# Tuning a minibinder against a KamA family protein

The target was a KamA family protein from Enterobacteriaceae, possibly a single domain of it. Its site combined a largely hydrophobic strand, open to backbone pairing, with neighbouring helices and more polar loops.

Target sequence: MIPARITETLASRFQRSSLQVILVNHVNHANEIDGEFRAAMAMLRQAGVTLLNQSVLLRGVNDNAQTLADLSNALFDAGVMPYYLHVLDRVQGAAHFMVSDDEAREIMRELLTLISGYMVPKLAREIGGEPSKTPLDLGLKQR

Starting minibinder, 81 residues: QSFFDEVLKDIDFPKTISENQIERALKGGSSSEIPPTLVLVDSDGEVLVAHITFKELSRIDFNASPEELVRQVREILRERQ

Backbone model:
């Protein structure tokens, strides 16, 4: 048997000790991004941490394209990639913040005219109590 | 599906909206922040998820070895018990 295979096994073990480090922020509005937030993100980015954000679409808070564009721009300037934008479906104590699927689609269509597509988060929701049929991405396509 | 879709699919944020989160969005940056979620994924796909504060993040040496980084995160989580 060839000694080279033993060496390859040891190298494989060292490679398996590597980590991907991800920080997921939960920012819903550019007002939440201040100098302390930016400084923290800069330190983490310098250390090689992947910086993402997940938002929730909220009536009366960020339920318009300009507010979401401002959020995406502020996140990007802080080195944070907008990832998901969640649509409320059934959330305890939050029903009056709910935005309909049609309103969400219209907002996203307008958002695409305001910022580059890579800064637009993915629109998604879960339907509690039943199998989800499809992700909520239909309003951004011609089908 | 992307790597991030697979790793992050179970982070429970969309079903929990706090009044603090709303108030920060409406009033501006003087409000407290929702603690971010730190996710460590090894090359085998093992995932450690930690909901930690920015103060706790400042205690972590992100340039440390993978073993030491995991140890530091677990120590912070243990201190909360």
């Amino acid at each position: 048997m060839i000694p080279a295979r033993i060496t390859e096994t040891l190298a494989s073990r060292f490679q398996r000790s590597s980590l991907q480090v991800i920080l997921v922020n939960h920012v819903n509005h550019a007002n939440e991004i201040d100098g302390e937030f930016r400084a923290a993100m800069a330190m983490l980015r310098q250390a090689g941490v992947t910086l993402l954000n997940q938002s929730v679409l909220l009536r009366g808070v960020n339920d318009n394209a300009q507010t979401l564009a401002d959020l995406s721009n502020a996140l990007f300037d802080a080195g944070v990639m907008p990832y998901y934008l969640h649509v409320l479906d059934r959330v305890q104590g939050a029903a009056h913040f709910m935005v309909s699927d049609d309103e969400a689609r219209e907002i996203m269509r307008e958002l695409l005219t305001l910022i580059s597509g890579y800064m637009v988060p993915k629109l998604a929701r879960e339907i509690g109590g039943e199998p989800s049929k499809t992700p909520l991405d239909l309003g951004l396509k011609q089908r | 599906q992307s790597f991030f879709d697979e790793v992050l699919k179970d982070i429970d944020f969309p079903k929990t909206i706090s009044e603090n989160q709303i108030e920060r969005a409406l009033k501006g940056g003087s409000s407290s922040e929702i603690p971010p979620t730190l996710v460590l994924v090894d090359s085998d796909g093992e995932v450690l998820v930690a909901h930690i504060t920015f103060k706790e993040l400042s205690r972590i040496d992100f340039n440390a070895s993978p073993e030491e980084l995991v140890r530091q995160v677990r120590e912070i989580l243990r201190e909360r018990q």

All structures and outcomes described here were computed, and none was tested in the laboratory.

At the start, the binder's first strand paired with target Gln20, Ile22 and Val24. Its first helix lay against target Tyr83, its second reached target Val61, and its third covered target Phe37 and Met41. Each candidate added swaps to the current lead, the best design so far.

## Candidate 1: A25L, I34V, L57Q

A25L, I34V and L57Q left predicted binding about the same. In the binder's second helix, Leu25 packed against target Glu32 and Val61, giving up alanine's contacts with target His29 and Asn31. The other swapped positions kept their partners, although the binder shifted. The starting design remained the lead.

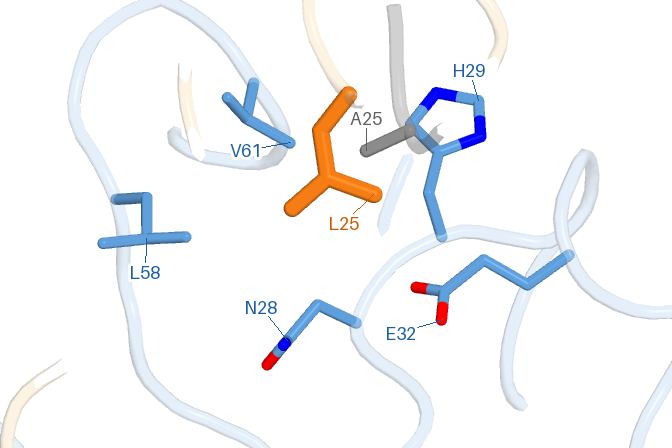
A25L is shown with the old side chain gray, the new one orange, and target residues including His29, Glu32 and Val61 blue. Here and below, any dashes link polar atoms that lie close in one sampled model; the discussion ignores those that don't recur across predictions.

## Candidate 2: L8M, D10E, I11V

With L8M, D10E and I11V, predicted affinity increased. In the binder's first helix, Met8 kept leucine's contacts with target Val24 and Tyr83 and also reached target Gln54 and Tyr84. Binder Val11 settled against target Val24, which isoleucine had only grazed, while binder Glu10 made no lasting contact. Flexible methionine and compact valine may have fitted this patch better, but neither was tested alone. This candidate became the current lead.

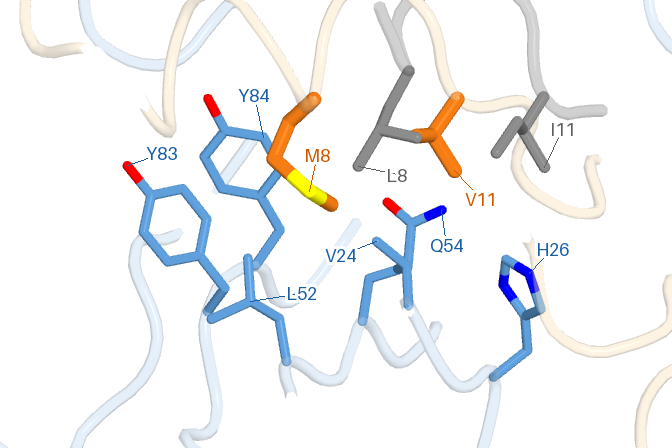
L8M and I11V are shown near target Val24, Gln54, Tyr83 and Tyr84.

## Candidate 3: K9E, T16G, L26R

K9E, T16G and L26R performed much like the current lead in silico. Binder Glu9 gained contact with target Ser132, whereas binder Arg26 lost leucine's packing against target Val61 and its backbone hydrogen bond to target Asn31. Binder position 16 stayed off the interface. Gains and losses may have cancelled, and the swaps were dropped.

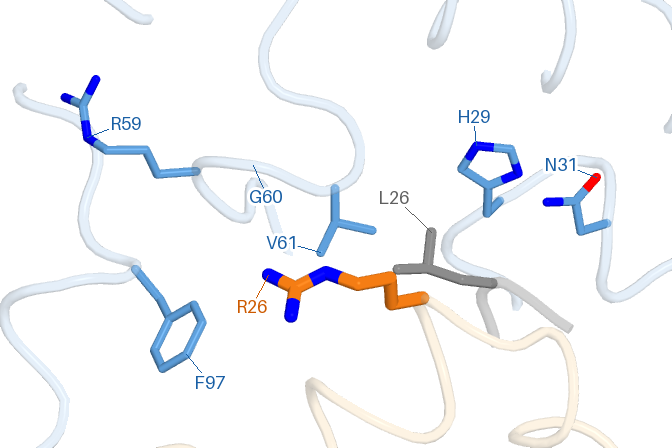
L26R is shown near target Asn31, Val61 and Phe97.

## Candidate 4: I17T, V39W, V47L

Predicted binding was weaker after I17T, V39W and V47L. Threonine at binder loop position 17 lost the hydrophobic contact with target Leu58. In the binder's strands, Trp39 added packing against target Ile22 and Leu47 reached target Arg13 and Phe14, but the binder moved and its Met8 left target Gln54. Either the polar swap or the added bulk could have been responsible. The lead was retained.

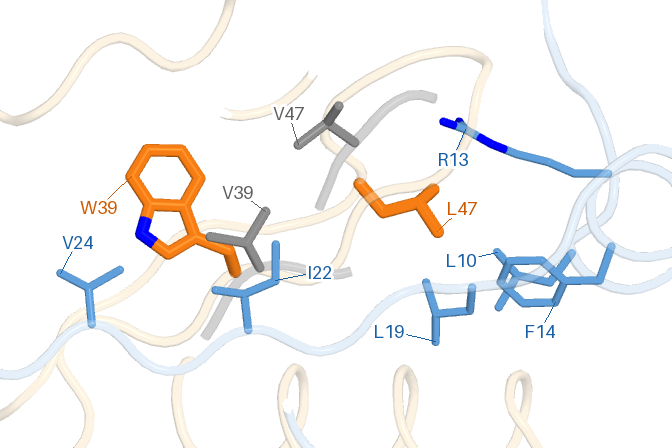
V39W and V47L are shown near target Arg13, Phe14 and Ile22.

## Candidate 5: F13S, S30D, H51P

F13S, S30D and H51P made little difference to predicted affinity. Binder loop position 13 exchanged aromatic packing against target His86 for a hydrogen bond to target Glu126, and binder Pro14 took over the histidine contact, perhaps compensating. Binder Asp30 and Pro51 had no stable partners. None was carried forward.

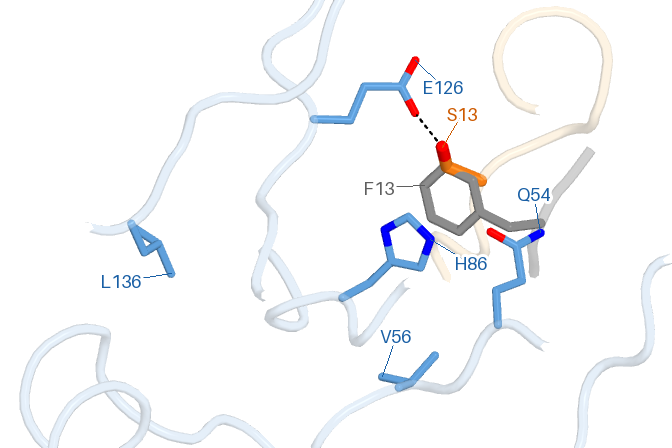
F13S is shown near target His86 and Glu126.

## Candidate 6: D42G, E46Q, L48S

Predicted binding held steady with D42G, E46Q and L48S. Serine in the binder's second strand removed Leu48's packing against target Phe14, suggesting that this contact was dispensable. The two replaced acidic side chains had only brushed the target. The lead did not change.

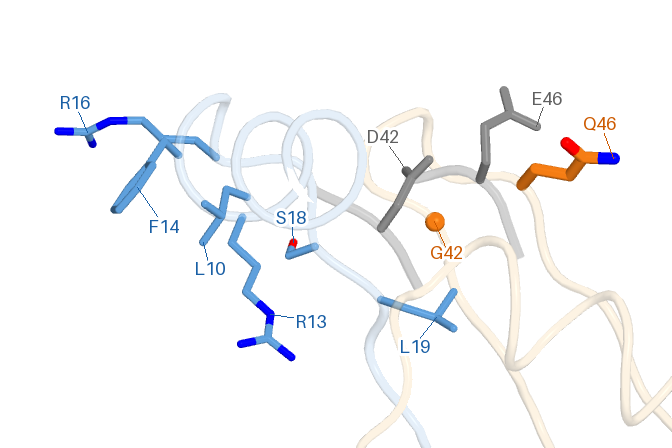
D42G and E46Q are shown near target Arg13, Phe14 and Leu19.

## Candidate 7: Q1N, E19D, I34V

The candidate with Q1N, E19D and I34V was predicted to bind about as well as the current lead. Each swap shortened a side chain while preserving its character. Binder Val34 still lay against target His26, and binder positions 1 and 19 had little contact to lose. The swaps were set aside.

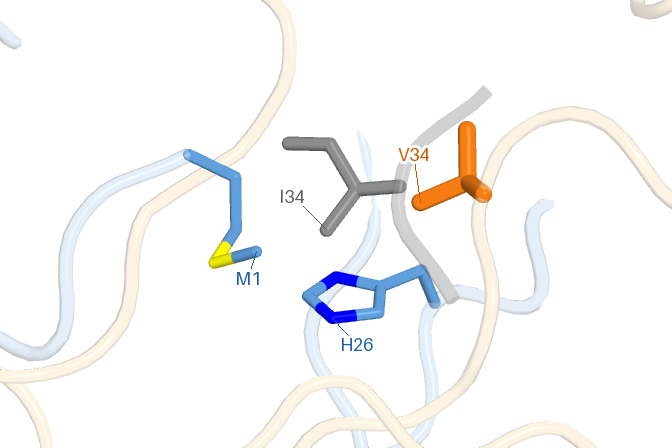
I34V is shown near target Met1 and His26.

## Candidate 8: V11K, E19D, V70A

Predicted affinity decreased sharply with V11K, E19D and V70A. Binder Lys11 lost valine's packing against target Val24, and Ala70, in the binder's fourth helix, no longer reached target Phe14. The binder shifted, shedding contacts along its first helix. Since E19D had been tolerated in candidate 7, losing one or both hydrophobic valines was the likelier cause. The lead stood.

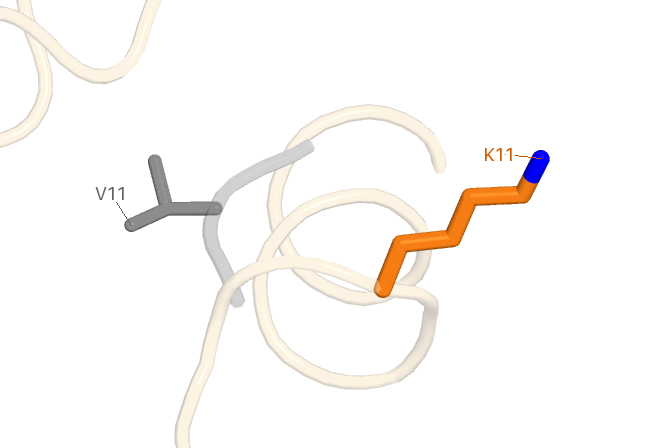
V11K is shown with the old binder laid onto the new pose and no target residue close enough to draw.

## Candidate 9: V41I, E46Y, V47D

V41I, E46Y and V47D brought no clear change in predicted binding. Binder Ile41 preserved the backbone pairing with target Gln20, consistent with both valine and isoleucine suiting strands. Binder Tyr46 and Asp47 did not engage the target. The swaps were not kept.

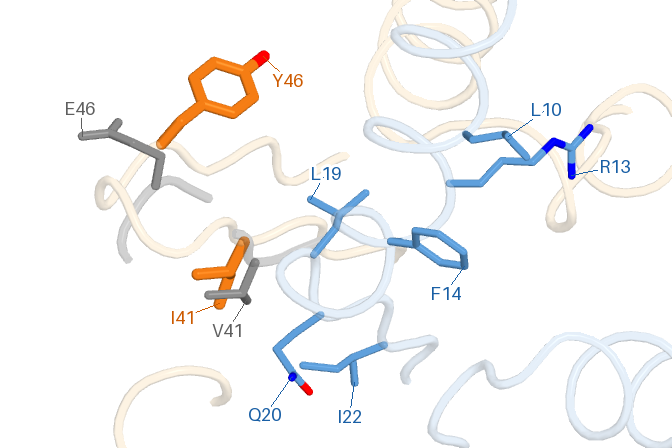
V41I and E46Y are shown near target Arg13, Phe14 and Gln20.

## Candidate 10: F4Y, P35L, E67K

In silico, F4Y, P35L and E67K roughly matched the current lead. Binder Tyr4 retained the ring's packing and added a hydrogen bond to target Thr50, while binder Lys67 reached target Gln15. Binder Leu35, however, lost a backbone hydrogen bond to target His26, possibly offsetting those gains. The lead stayed.

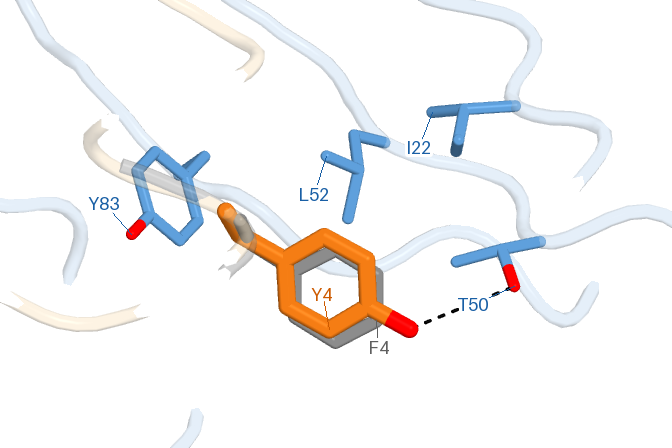
F4Y is shown near target Thr50, Leu52 and Tyr83.

## Candidate 11: L38A, D42H, V47Q

L38A, D42H and V47Q were predicted to diminish binding greatly. In the binder's first strand, Ala38 scarcely reached target Leu23, where leucine had packed. Binder His42 gained contact with target Leu19, and binder Gln47 had no partner. Positions 42 and 47 had accepted other swaps, so lost hydrophobic cover at position 38 was a plausible, though unisolated, explanation. The candidate was discarded.

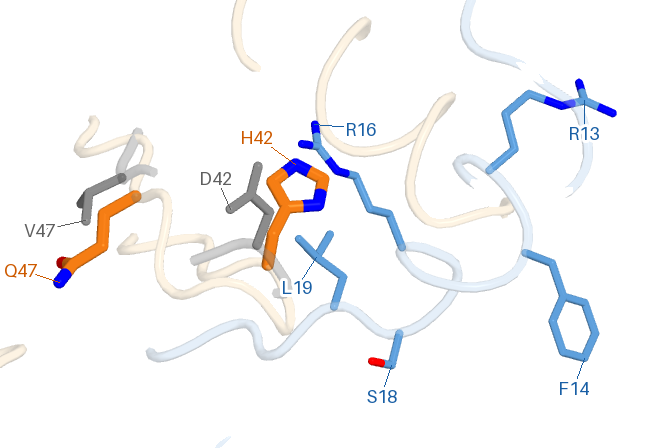
D42H and V47Q are shown near target Arg13, Phe14 and Leu19.

## Candidate 12: F13S, L26R, P36V

Together, F13S, L26R and P36V outperformed the current lead in silico. In the binder's first strand, Val36 kept proline's contact with target Leu23 and added target Asn25. Binder Ser13 hydrogen-bonded to target Glu126 and Lys133, leaving target His86 to binder Pro14. Binder Arg26 lost packing against target Val61, but nearby binder Arg24 formed a salt bridge with target Glu32.

Valine generally suits strands better than proline, and the other two swaps had brought no gain in candidates 3 and 5. That pointed toward P36V, although the combination may have mattered. All three entered the current lead.

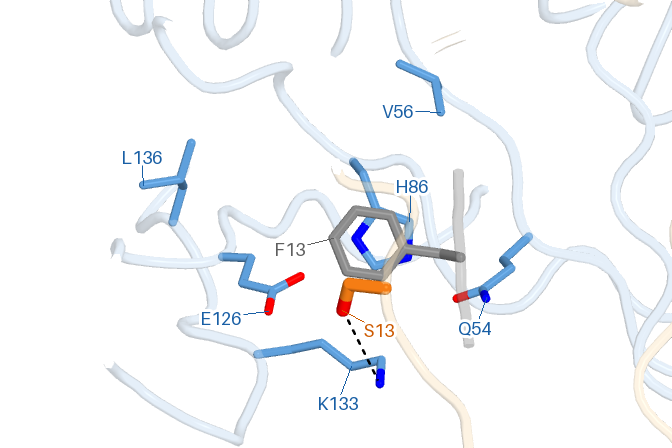
F13S is shown near target His86, Glu126 and Lys133.

## Candidate 13: A25N, P35Q, L40F

A25N, P35Q and L40F yielded a design predicted to bind worse. Binder Asn25 added a hydrogen bond to target Glu32, binder Gln35 stayed paired with target His26, and binder Phe40 spread beyond target Val21 to Phe14 and Leu19. Elsewhere, binder Phe3, Pro14 and Arg24 lost some packing. The local gains did not explain the result, though larger side chains may have disturbed the overall fit. The lead was unchanged.

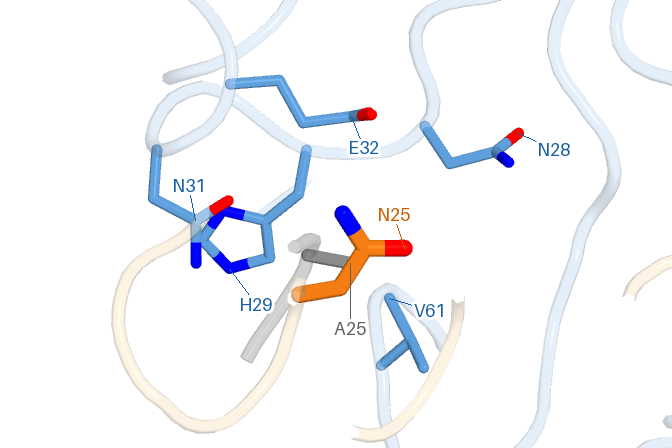
A25N is shown near target His29, Asn31, Glu32 and Val61.

## Candidate 14: F4L, T16G, I17V

Predicted affinity hardly moved with F4L, T16G and I17V. Binder Leu4 lost target Thr50 but still covered target Leu52 and Tyr83, and binder Val17 retained target Leu58 and Phe97. Binder Gly16 remained peripheral. Somewhat smaller hydrophobic residues apparently sufficed, but they were not adopted.

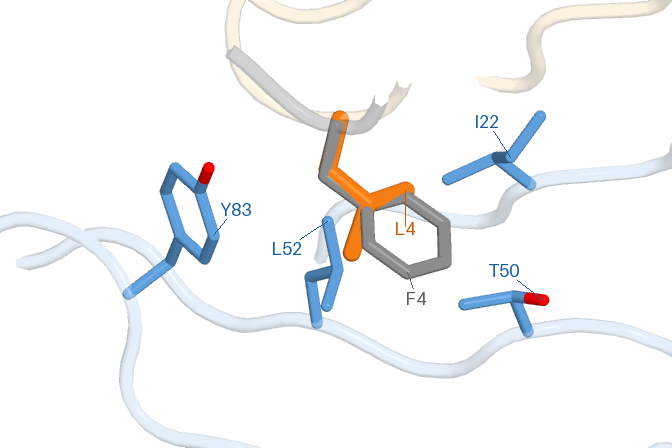
F4L is shown near target Thr50, Leu52 and Tyr83.

## Candidate 15: R26S, P35Y, S43R

R26S, P35Y and S43R were predicted neither to boost nor to diminish binding appreciably. Binder Ser26 kept the hydrogen bond to target Asn31, which used the binder's backbone. Binder Tyr35 lost its pairing with target His26, and binder Arg43 only skimmed the surface. The current lead remained.

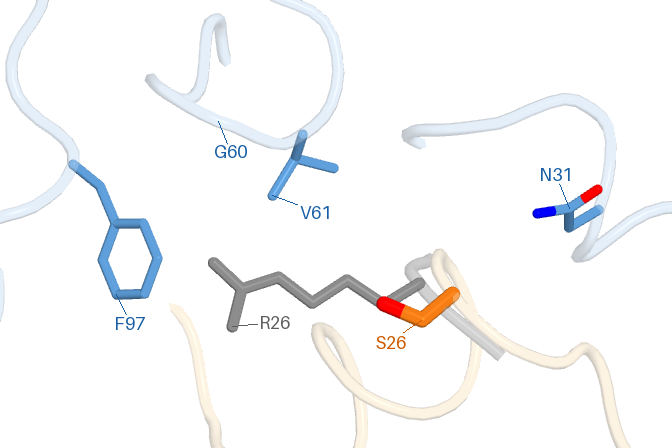
R26S is shown near target Asn31, Val61 and Phe97.

## Candidate 16: K9S, I34V, P35A

After K9S, I34V and P35A, predicted binding was essentially level. Binder Val34 lost isoleucine's packing against target Val27, Glu32 and Phe37, binder Ala35 loosened from target His26, and binder Ser9 only grazed target Lys133. The contacts did not explain why these losses cost so little. The swaps were left out.

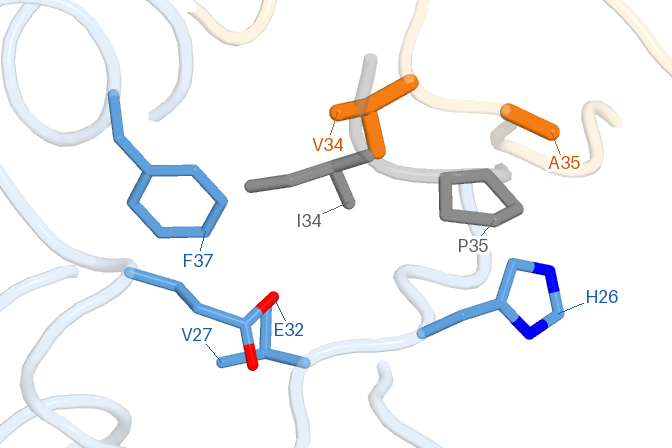
I34V and P35A are shown near target His26, Val27, Glu32 and Phe37.

## The final design and what the target favored

Candidate 12 was the best overall. Carrying L8M, D10E, I11V, F13S, L26R and P36V, it was predicted to bind far better than the start, with a confidently modelled interface.

Final sequence: QSFFDEVMKEVDSPKTISENQIERARKGGSSSEIPVTLVLVDSDGEVLVAHITFKELSRIDFNASPEELVRQVREILRERQ

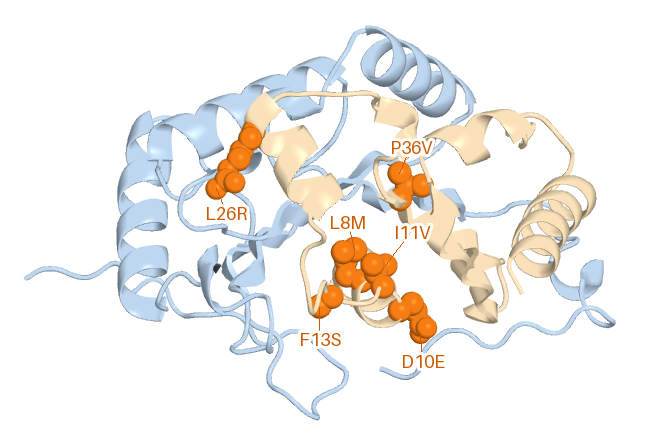
The final complex is shown with the target pale blue, the binder pale orange and side chains that differ from the start as orange spheres.

Because swaps came in groups, preferences at single positions remained inferences. The predictions favored a binder strand paired along target Gln20 to Val24, with binder Val36 and Leu38 covering target Leu23 and binder Leu40 against target Val21. They also favored binder Met8 and Val11 over target Val24, an aromatic residue or leucine at binder position 4, and branched hydrophobic residues at binder positions 17 and 70. Around this core, binder Asp5, Ser13 and Arg24 supplied polar partners for target Lys122, Glu126 and Glu32, respectively.

Binder positions 26 and 35 accepted varied side chains. The predictions disfavored combinations that put charge at position 11 or polarity at 17, trimmed 38 or 70 to alanine, or placed bulky aromatic rings at 39 or 40.